# A Helical Minibinder Against a GIY-YIG Domain-Containing Protein

An exposed leucine on a β-strand marked this binding site, with polar residues on one side and a largely hydrophobic patch on the other. The target was a GIY-YIG domain-containing protein from Alphaproteobacteria, and its partner was a minibinder of 79 residues. All structures and binding outcomes described here were predictions, with no affinity measurements behind them.

Target sequence: MAHDNSRTYFVYILASKPRGTLYVGVTNSILTRIEQHRAGIGSAFTKRYGVHTLVWLELHSAITLAIQREKTIKHYTRDWKINLIERENPHWLDLYPTLPGAAPTPPDPTR

Starting binder: DNKLLKEFEEEFKKLEKKLKKEAGENLKEVKKQFKNLRKMLKDEKDRKKMKKIYKEYRSRGFSAKWLVMFFWTWAIKLN

Predicted structure:
Amino acid sequence: MAHDNSRTYFVYILASKPRGTLYVGVTNSILTRIEQHRAGIGSAFTKRYGVHTLVWLELHSAITLAIQREKTIKHYTRDWKINLIERENPHWLDLYPTLPGAAPTPPDPTR
Amino acid sequence: DNKLLKEFEEEFKKLEKKLKKEAGENLKEVKKQFKNLRKMLKDEKDRKKMKKIYKEYRSRGFSAKWLVMFFWTWAIKLN
């Protein structure tokens, strides 16, 4: 049964490391898309520069608003992108392990 | 502890308002998604797991806004 109602849209930012190289994207399938990037099949850019860590995520319920938001963030200066990330994720933690259906272990408190 | 619950509820309501406002013709589905999240929050096993993750990530400096978004995503995935 194809019951994936893709009415939730995600604007996201990947980083190679804290304050490193950044990639801005939009998707209706965040887990699958992030796994593609981590496996080196997400885009040529993220593969080439090792940009695989999910550090920022924003939910939208309309595709046009998500696309508009992604375009807006892409045109931010580097400092504005970093400020956006650090406002909600000051330690640049990898958000992927917290996604439902991700790797079998949630983030370890000692990491 | 009561402060963390109030904080979560405030951000939960903000996310609900935002997504319902954006929804347009998707409103019925957005309402269903929030109904499912409330059901998950009533389940003792799910609530304990979510509370543990919430407290851990808040201590690392993640905002309440961010964590509510993640729990909403988690609820959608499970339903």
């Amino acid at each position: 049964m194809a019951h994936d109602n893709s009415r939730t849209y995600f604007v996201y930012i990947l980083a190679s490391k804290p304050r490193g190289t950044l990639y801005v994207g939009v998707t209706n399938s965040i887990l699958t898309r992030i796994e593609q990037h981590r496996a080196g099949i997400g885009s040529a850019f993220t593969k080439r520069y090792g940009v695989h860590t999910l550090v920022w995520l924003e939910l939208h319920s309309a595709i046009t608003l998500a696309i508009q938001r992604e375009k807006t963030i892409k045109h931010y200066t580097r400092d504005w992108k970093i400020n956006l990330i650090e406002r909600e994720n000051p330690h640049w933690l990898d958000l992927y392990p917290t996604l439902p259906g991700a790797a079998p272990t949630p983030p370890d408190p000692t990491r | 502890d009561n402060k963390l619950l109030k904080e979560f509820e405030e951000e939960f309501k903000k996310l609900e308002k935002k997504l319902k406002k954006e929804a347009g013709e998707n409103l019925k589905e957005v309402k269903k998604q929030f109904k499912n999240l409330r059901k998950m929050l009533k389940d003792e096993k799910d609530r304990k797991k979510m509370k543990k993750i919430y407290k851990e990530y808040r201590s690392r400096g993640f905002s309440a806004k961010w964590l509510v978004m993640f729990f909403w995503t988690w609820a959608i995935k499970l339903n």

Binder helix 1 lay against that leucine, target L59, and its neighbors H60 and S61, while helix 2 reached target R7. Helix 3 and the following loop met target E88, L93, L95 and T98, and helix 4 ran past target L95, L59, T8, F10 and P100. Each mutant of the binder was made from, and compared with, the baseline, meaning the best design up to that point.

## Helices 1 and 2 and the loop before helix 4

The F62→D mutant was predicted to bind worse. In the binder loop before helix 4, phenylalanine had rested against target L93 and L95, whereas aspartate only grazed N89 and L93. Binder K65 gained a salt bridge to target E88, but binder S63 lost its hydrogen bond there, and binder K77 left target P100. A carboxylate was probably a poor cover for the leucines.

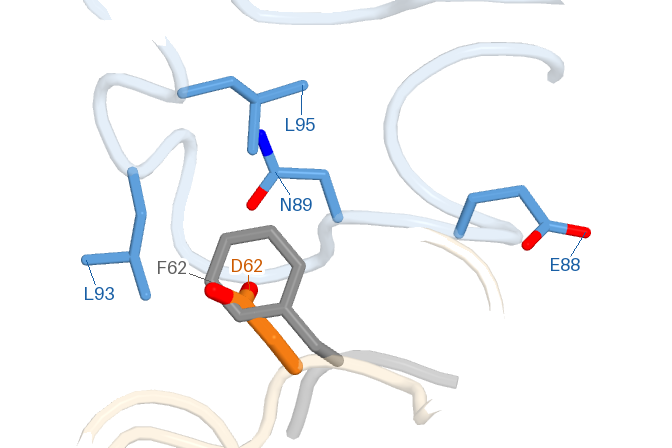
F62→D is shown with the old side chain in gray, the new one in orange, and target E88, N89, L93 and L95 in blue. Here and below, any dashes link polar atoms that lie close in one sampled model; a bond that most other predictions lack is treated as absent in the text.

K18→Y scored below the baseline. The helix 1 lysine had hydrogen-bonded to target H60 and the backbone of L59, and tyrosine kept only the bond to H60. A flexible chain ending in an amino group may have reached the strand more easily than a rigid ring could.

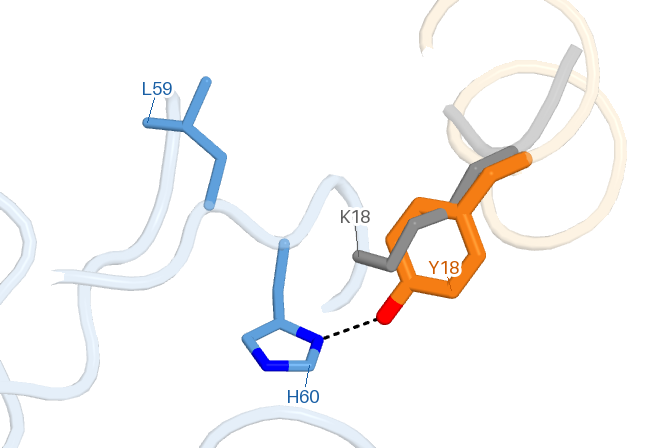
K18→Y is shown beside target L59 and H60.

L19→I + F62→H was strongly disfavored by the calculation. Binder L19, in helix 1, had nestled against target L59, H60 and S61, and binder F62 had covered target L93 and L95. The mutant could not be placed reliably on the target. Branching nearer the backbone at position 19 or a more polar ring at 62 could each have spoiled the fit.

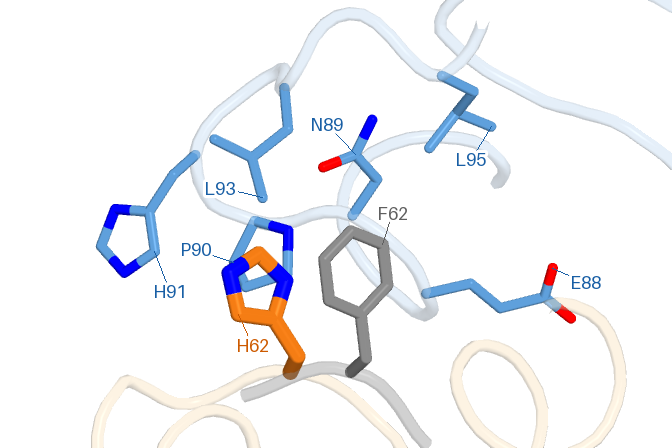
F62→H appears with target E88, N89, P90, H91, L93 and L95.

With N26→F, predicted binding was essentially unchanged, and the baseline stayed. The helix 2 asparagine had hydrogen-bonded to target R7 and the backbone of S61. Phenylalanine gave up those bonds but still lay against R7, so contact between ring and arginine may have compensated.

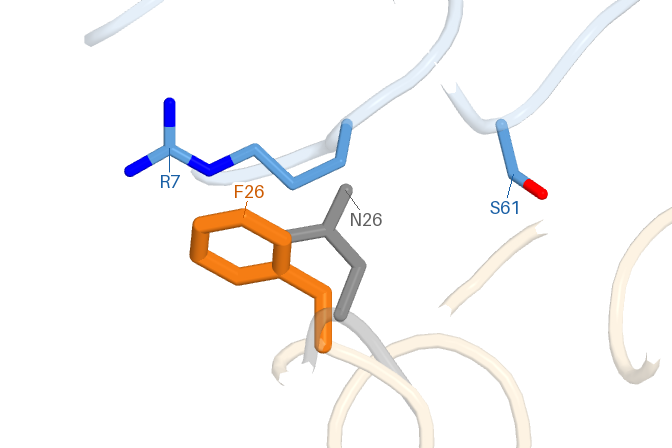
N26→F is drawn next to target R7 and S61.

L19→Y + G61→K was predicted to bind far worse. Binder L19 had fitted against target L59 through S61, while the binder's loop glycine only skirted target E88, P90 and H91. No dependable bound arrangement emerged. Tyrosine may have been too bulky, or the loop may have needed the backbone freedom of glycine.

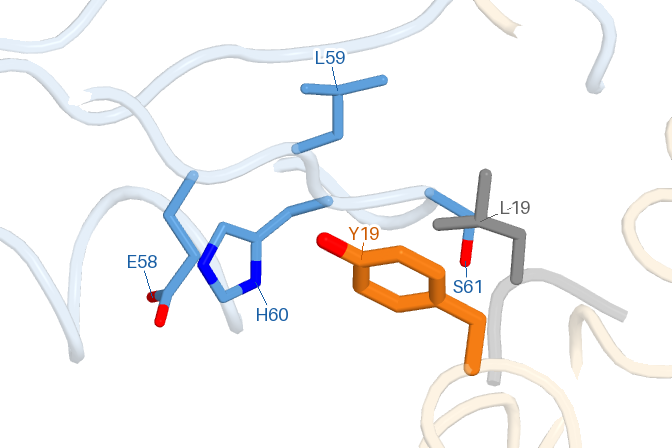
L19→Y is shown with target E58, L59, H60 and S61.

L19→Y + T73→N scored far below the baseline. The tyrosine was now paired with a more polar residue in helix 4, where threonine had touched target F10 and P100. The complex was again too uncertain to supply new contacts. Suspicion fell on the shared tyrosine, although it had not been tested alone.

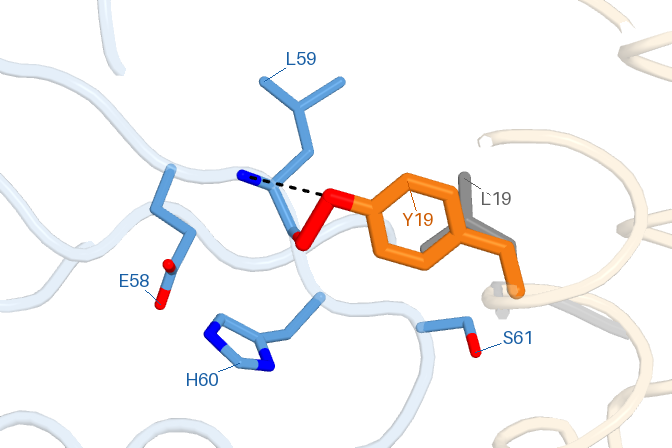
Target E58 through S61 accompany L19→Y in this close-up.

L19→N + A23→S was expected to hurt greatly. Both original helix 1 residues had hydrogen-bonded through their backbones to target S61, and the mutant had no trustworthy position on the target. Because asparagine and serine retain those backbone groups, loss of leucine's hydrophobic surface was a plausible cause, though the serine could have contributed.

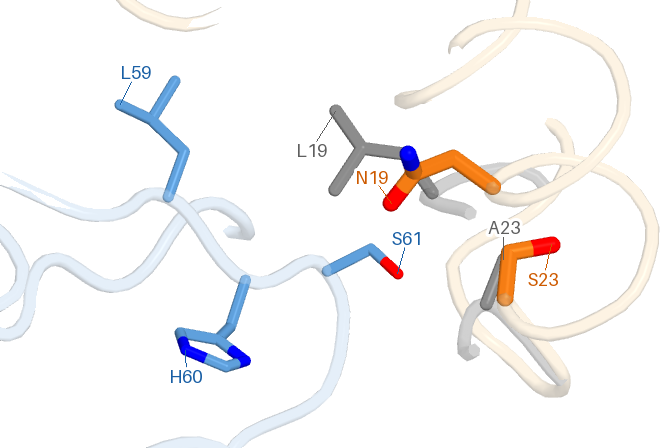
L19→N + A23→S is shown near target L59, H60 and S61.

The modelled interface deteriorated with A23→L + I76→L. In helix 1, the new leucine pressed against target S61, but the backbone hydrogen bond made by alanine disappeared, as did the bond from binder N26 to S61. Position 76 in helix 4 only brushed target T8 before and after. Extra bulk at position 23 may have disturbed the polar contacts, but the pairing left this unproven.

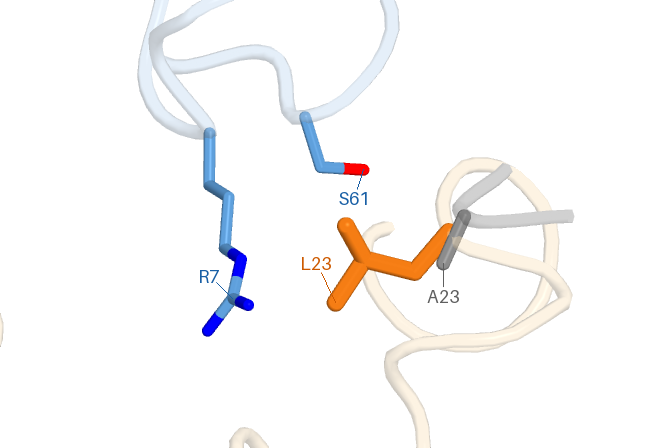
A23→L appears beside target R7 and S61.

## Helix 4 and the surface around target L59 and L95

W72→Y was predicted to bind far better and became the baseline. The helix 4 tryptophan had contacted target T8 and L59, while tyrosine in this model kept only L59. No new contact accounted for so large a gain. One possibility was that the bulky indole fitted poorly here and a smaller side chain let the helix settle.

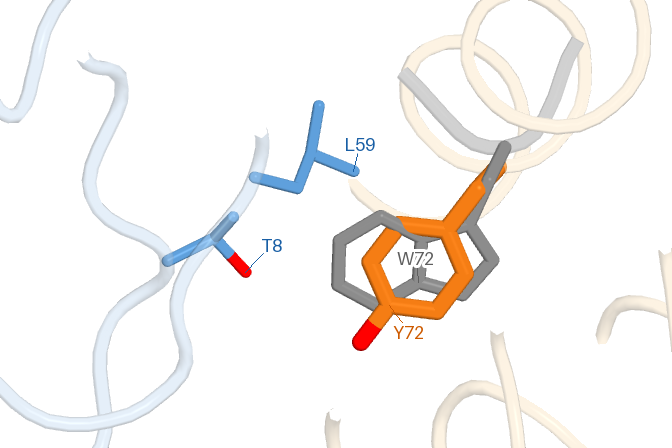
W72→Y is drawn with target T8 and L59.

On that background, K18→Y + L19→Y was heavily disfavored by the calculation. The mutations replaced the helix 1 lysine that bonded to target L59 and H60, together with the adjacent leucine, and left no credible model of the complex. K18→Y had already been unfavorable alone, and the larger drop was consistent with an added penalty at position 19.

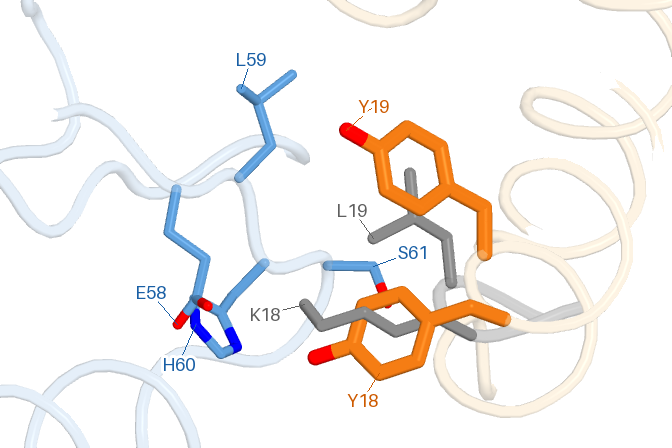
K18→Y + L19→Y is shown with target E58, L59, H60 and S61.

With W66→T + F70→I, the modelled interface improved, and both mutations were carried forward. In helix 4 of the baseline, W66 had touched target L57 and L95. Threonine kept L95, and isoleucine took over phenylalanine's contact with target T98. The binder shifted: its S63 settled against target E88 with a hydrogen bond between their backbones, and its F62 traded target T98 for N89. Smaller side chains may have allowed this repositioning, but neither mutation could be credited alone.

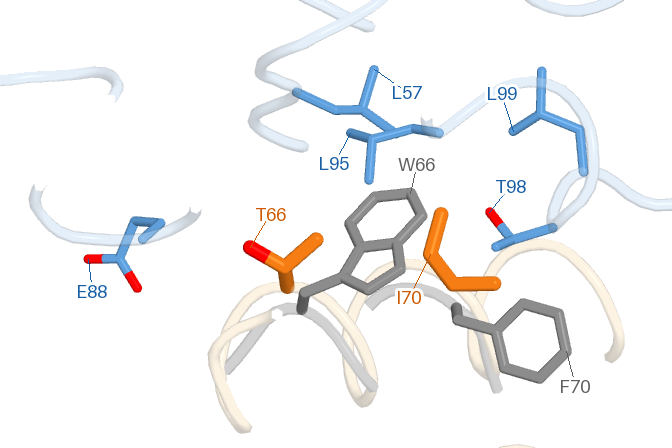
W66→T + F70→I appears among target L57, E88, L95, T98 and L99.

L78→Y scored level with the baseline and was not kept. Neither side chain made a lasting contact with the target from this position at the end of helix 4, which probably explained the indifference.

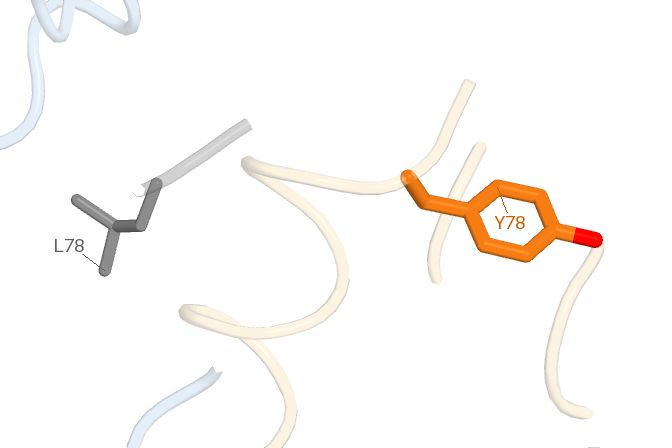
L78→Y is shown with the old binder overlaid on the new pose, with no target residue near enough to draw.

T73→E + N79→S was expected neither to help nor to hurt, and was set aside. Glutamate kept threonine's contacts with target F10 and P100 and added I30, presumably through its methylene groups. Binder L15 and I70 picked up target L59 and L57, respectively, while the binder's terminal residue stayed uninvolved. The cost of placing a charge near nonpolar residues may have offset the added packing.

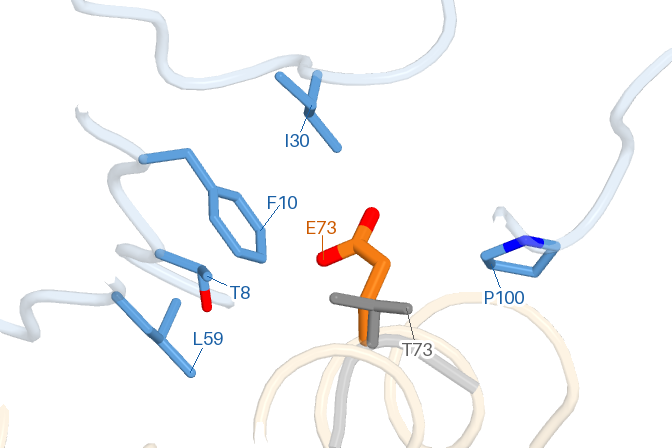
T73→E is drawn with target T8, F10, I30, L59 and P100.

F62→V + K77→I scored above the baseline and replaced it. Valine lost the loop's contact with target N89 but, unlike the earlier aspartate, still covered L93 and L95. In helix 4, lysine had lacked a steady partner, whereas isoleucine met target L31 and P100. Binder I53, Y57 and I70 gained target T98, L93 and L95, respectively, although binder T73 lost target P100. Broader hydrophobic packing was the likely benefit, with the share of each mutation unresolved.

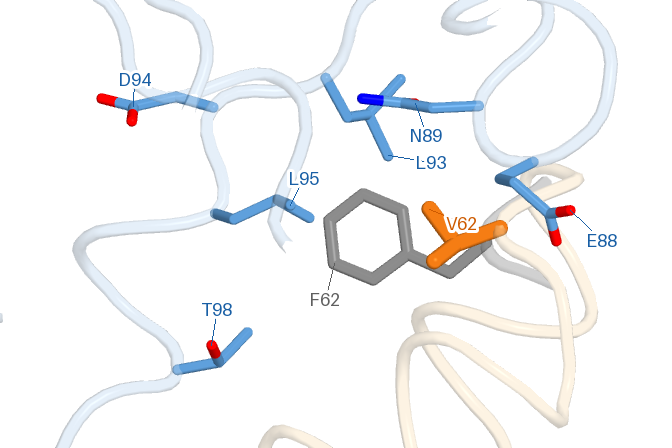
F62→V appears with target E88, N89, L93, D94, L95 and T98.

## The edge at target R7 and T8 and the adjoining strand

N26→D + Y72→S left predicted binding about where it was and was not adopted. Aspartate formed a salt bridge with target R7, replacing asparagine's packing there and its bond to the S61 backbone. Serine lost tyrosine's contact with target T8 and scarcely reached L59, while binder Q33 gained a hydrogen bond to T8. Either gains balanced losses, or the earlier benefit at position 72 owed more to removing tryptophan than to adding tyrosine.

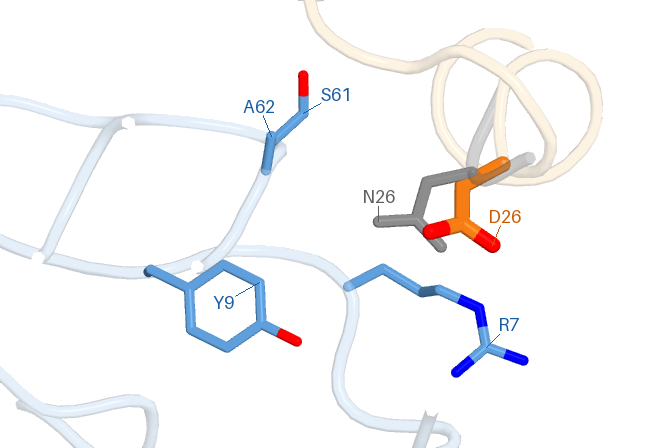
N26→D is shown near target R7, Y9, S61 and A62.

The calculation was indifferent to E29→K + D46→Y, so the baseline stood. In helix 2, lysine preserved glutamate's contact with target R7 and also reached N5, bonding to its backbone. Binder Q33 gained hydrogen bonds to target T8 and the S6 backbone, while binder Y72 lost T8. Position 46 in helix 3 stayed out of the interface. The new bonds may have been worth little more than the bonds to water they replaced.

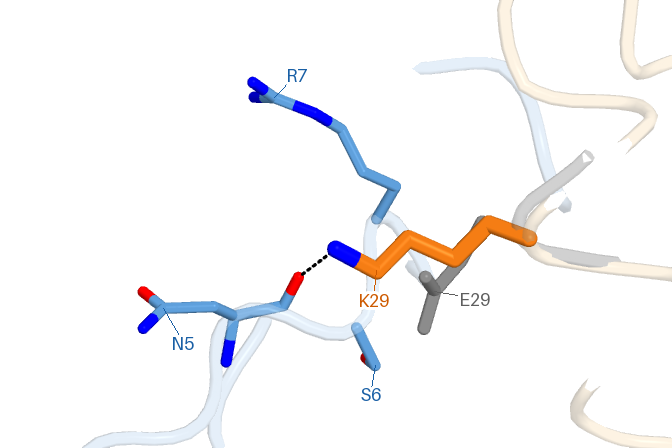
E29→K is drawn beside target N5, S6 and R7.

M69→A + Y72→F scored about the same as the baseline and was dropped. The helix 4 methionine had spanned target L57, E58 and L59, but alanine reached only L59, which binder L15 now touched as well. Phenylalanine preserved tyrosine's contacts with target T8 and L59. In this combination, both the long methionine chain and the tyrosine hydroxyl seemed dispensable.

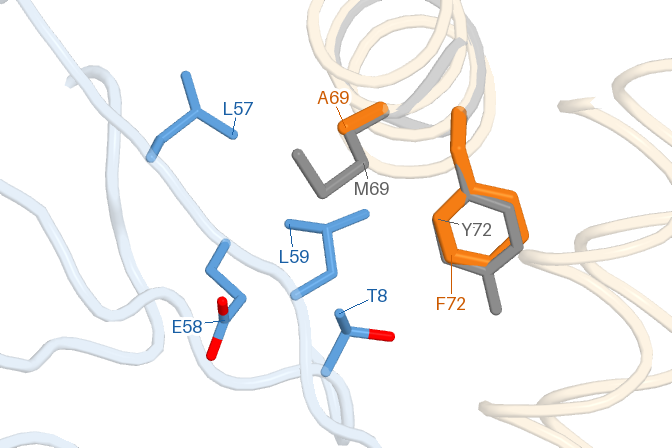
M69→A + Y72→F appears with target T8, L57, E58 and L59.

N26→D + R60→S was predicted to bind about as well as the baseline, which was retained. Aspartate again exchanged the bond to the target S61 backbone for a salt bridge with R7, apparently an even trade. In helix 3, serine touched target L93 as arginine had, and binder Y57 gained target L95.

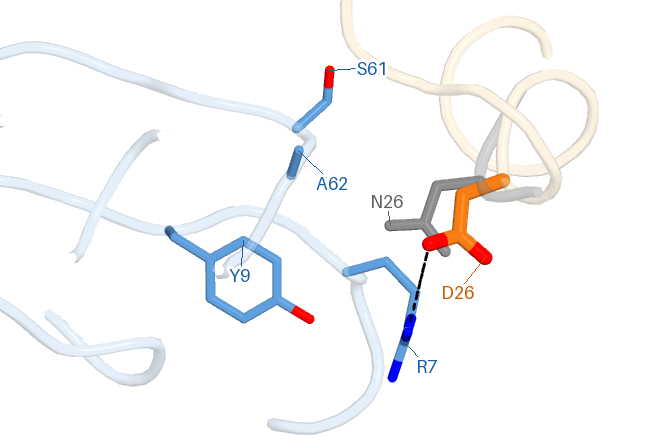
Target R7, Y9, S61 and A62 are drawn around N26→D.

Y72→L + I77→L made no appreciable difference to predicted binding and was not carried forward. The helix 4 leucines kept target L59 and P100, respectively, but gave up T8 and L31. Binder Q33 gained a hydrogen bond to target T8, and binder L19 lost target L59. Moderately sized hydrophobic residues appeared adequate here, though the contacts did not fully explain why the losses were tolerated.

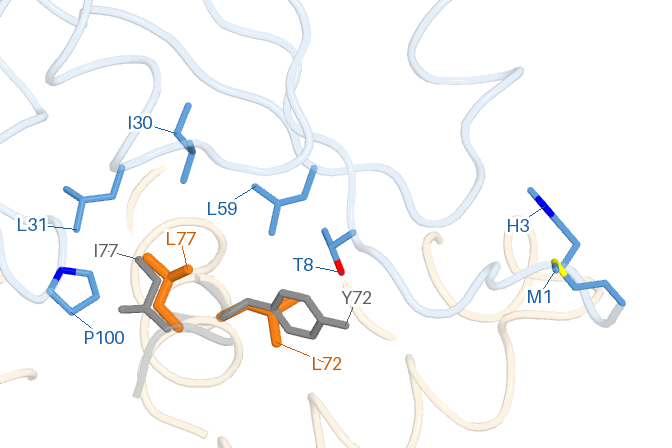
Y72→L + I77→L is shown with target residues including T8, I30, L31, L59 and P100.

## The interface as a whole

The best design combined F62→V + W66→T + F70→I + W72→Y + K77→I. It was predicted to bind far better than the starting binder, and its interface was modelled with confidence.

Final binder: DNKLLKEFEEEFKKLEKKLKKEAGENLKEVKKQFKNLRKMLKDEKDRKKMKKIYKEYRSRGVSAKTLVMIFYTWAIILN

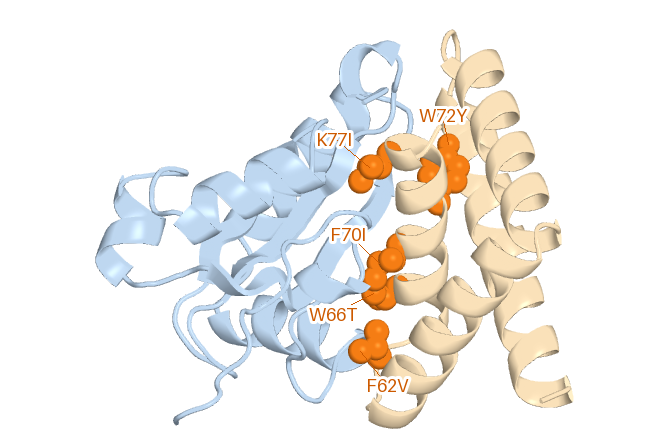
The final complex is shown with the target in pale blue, the binder in pale orange, and the side chains that differ from the start as orange spheres.

Along target L59 through S61, the predictions favored keeping helix 1 intact: lysine at binder position 18 to reach the strand backbone, leucine at 19 for packing, and a small alanine at 23. Binder E22 also hydrogen-bonded to this stretch but was never varied. Every mutant that replaced binder L19 was predicted to bind far worse, although each carried a second mutation.

Over target L93, L95, T98 and P100, the predictions favored compact, mostly nonpolar side chains, namely binder V62, T66, I70 and I77, which had been introduced in pairs. Beside them, binder S63 bonded to target E88 and binder W74 to the target T98 backbone. Facing target L59, tyrosine at binder position 72 gave the clearest computed gain, and phenylalanine, leucine and serine were tolerated alongside other mutations. Extra polar contacts from target N5 through T8 brought no evident advantage.

The calculations argued against tryptophan at binder position 72, aspartate at 62 and tyrosine at 18 and, less directly, against replacing leucine at 19 or adding bulk at 23. Overall, they favored moderately sized side chains covering the target's exposed leucines while the hydrogen bonds to its backbone stayed in place.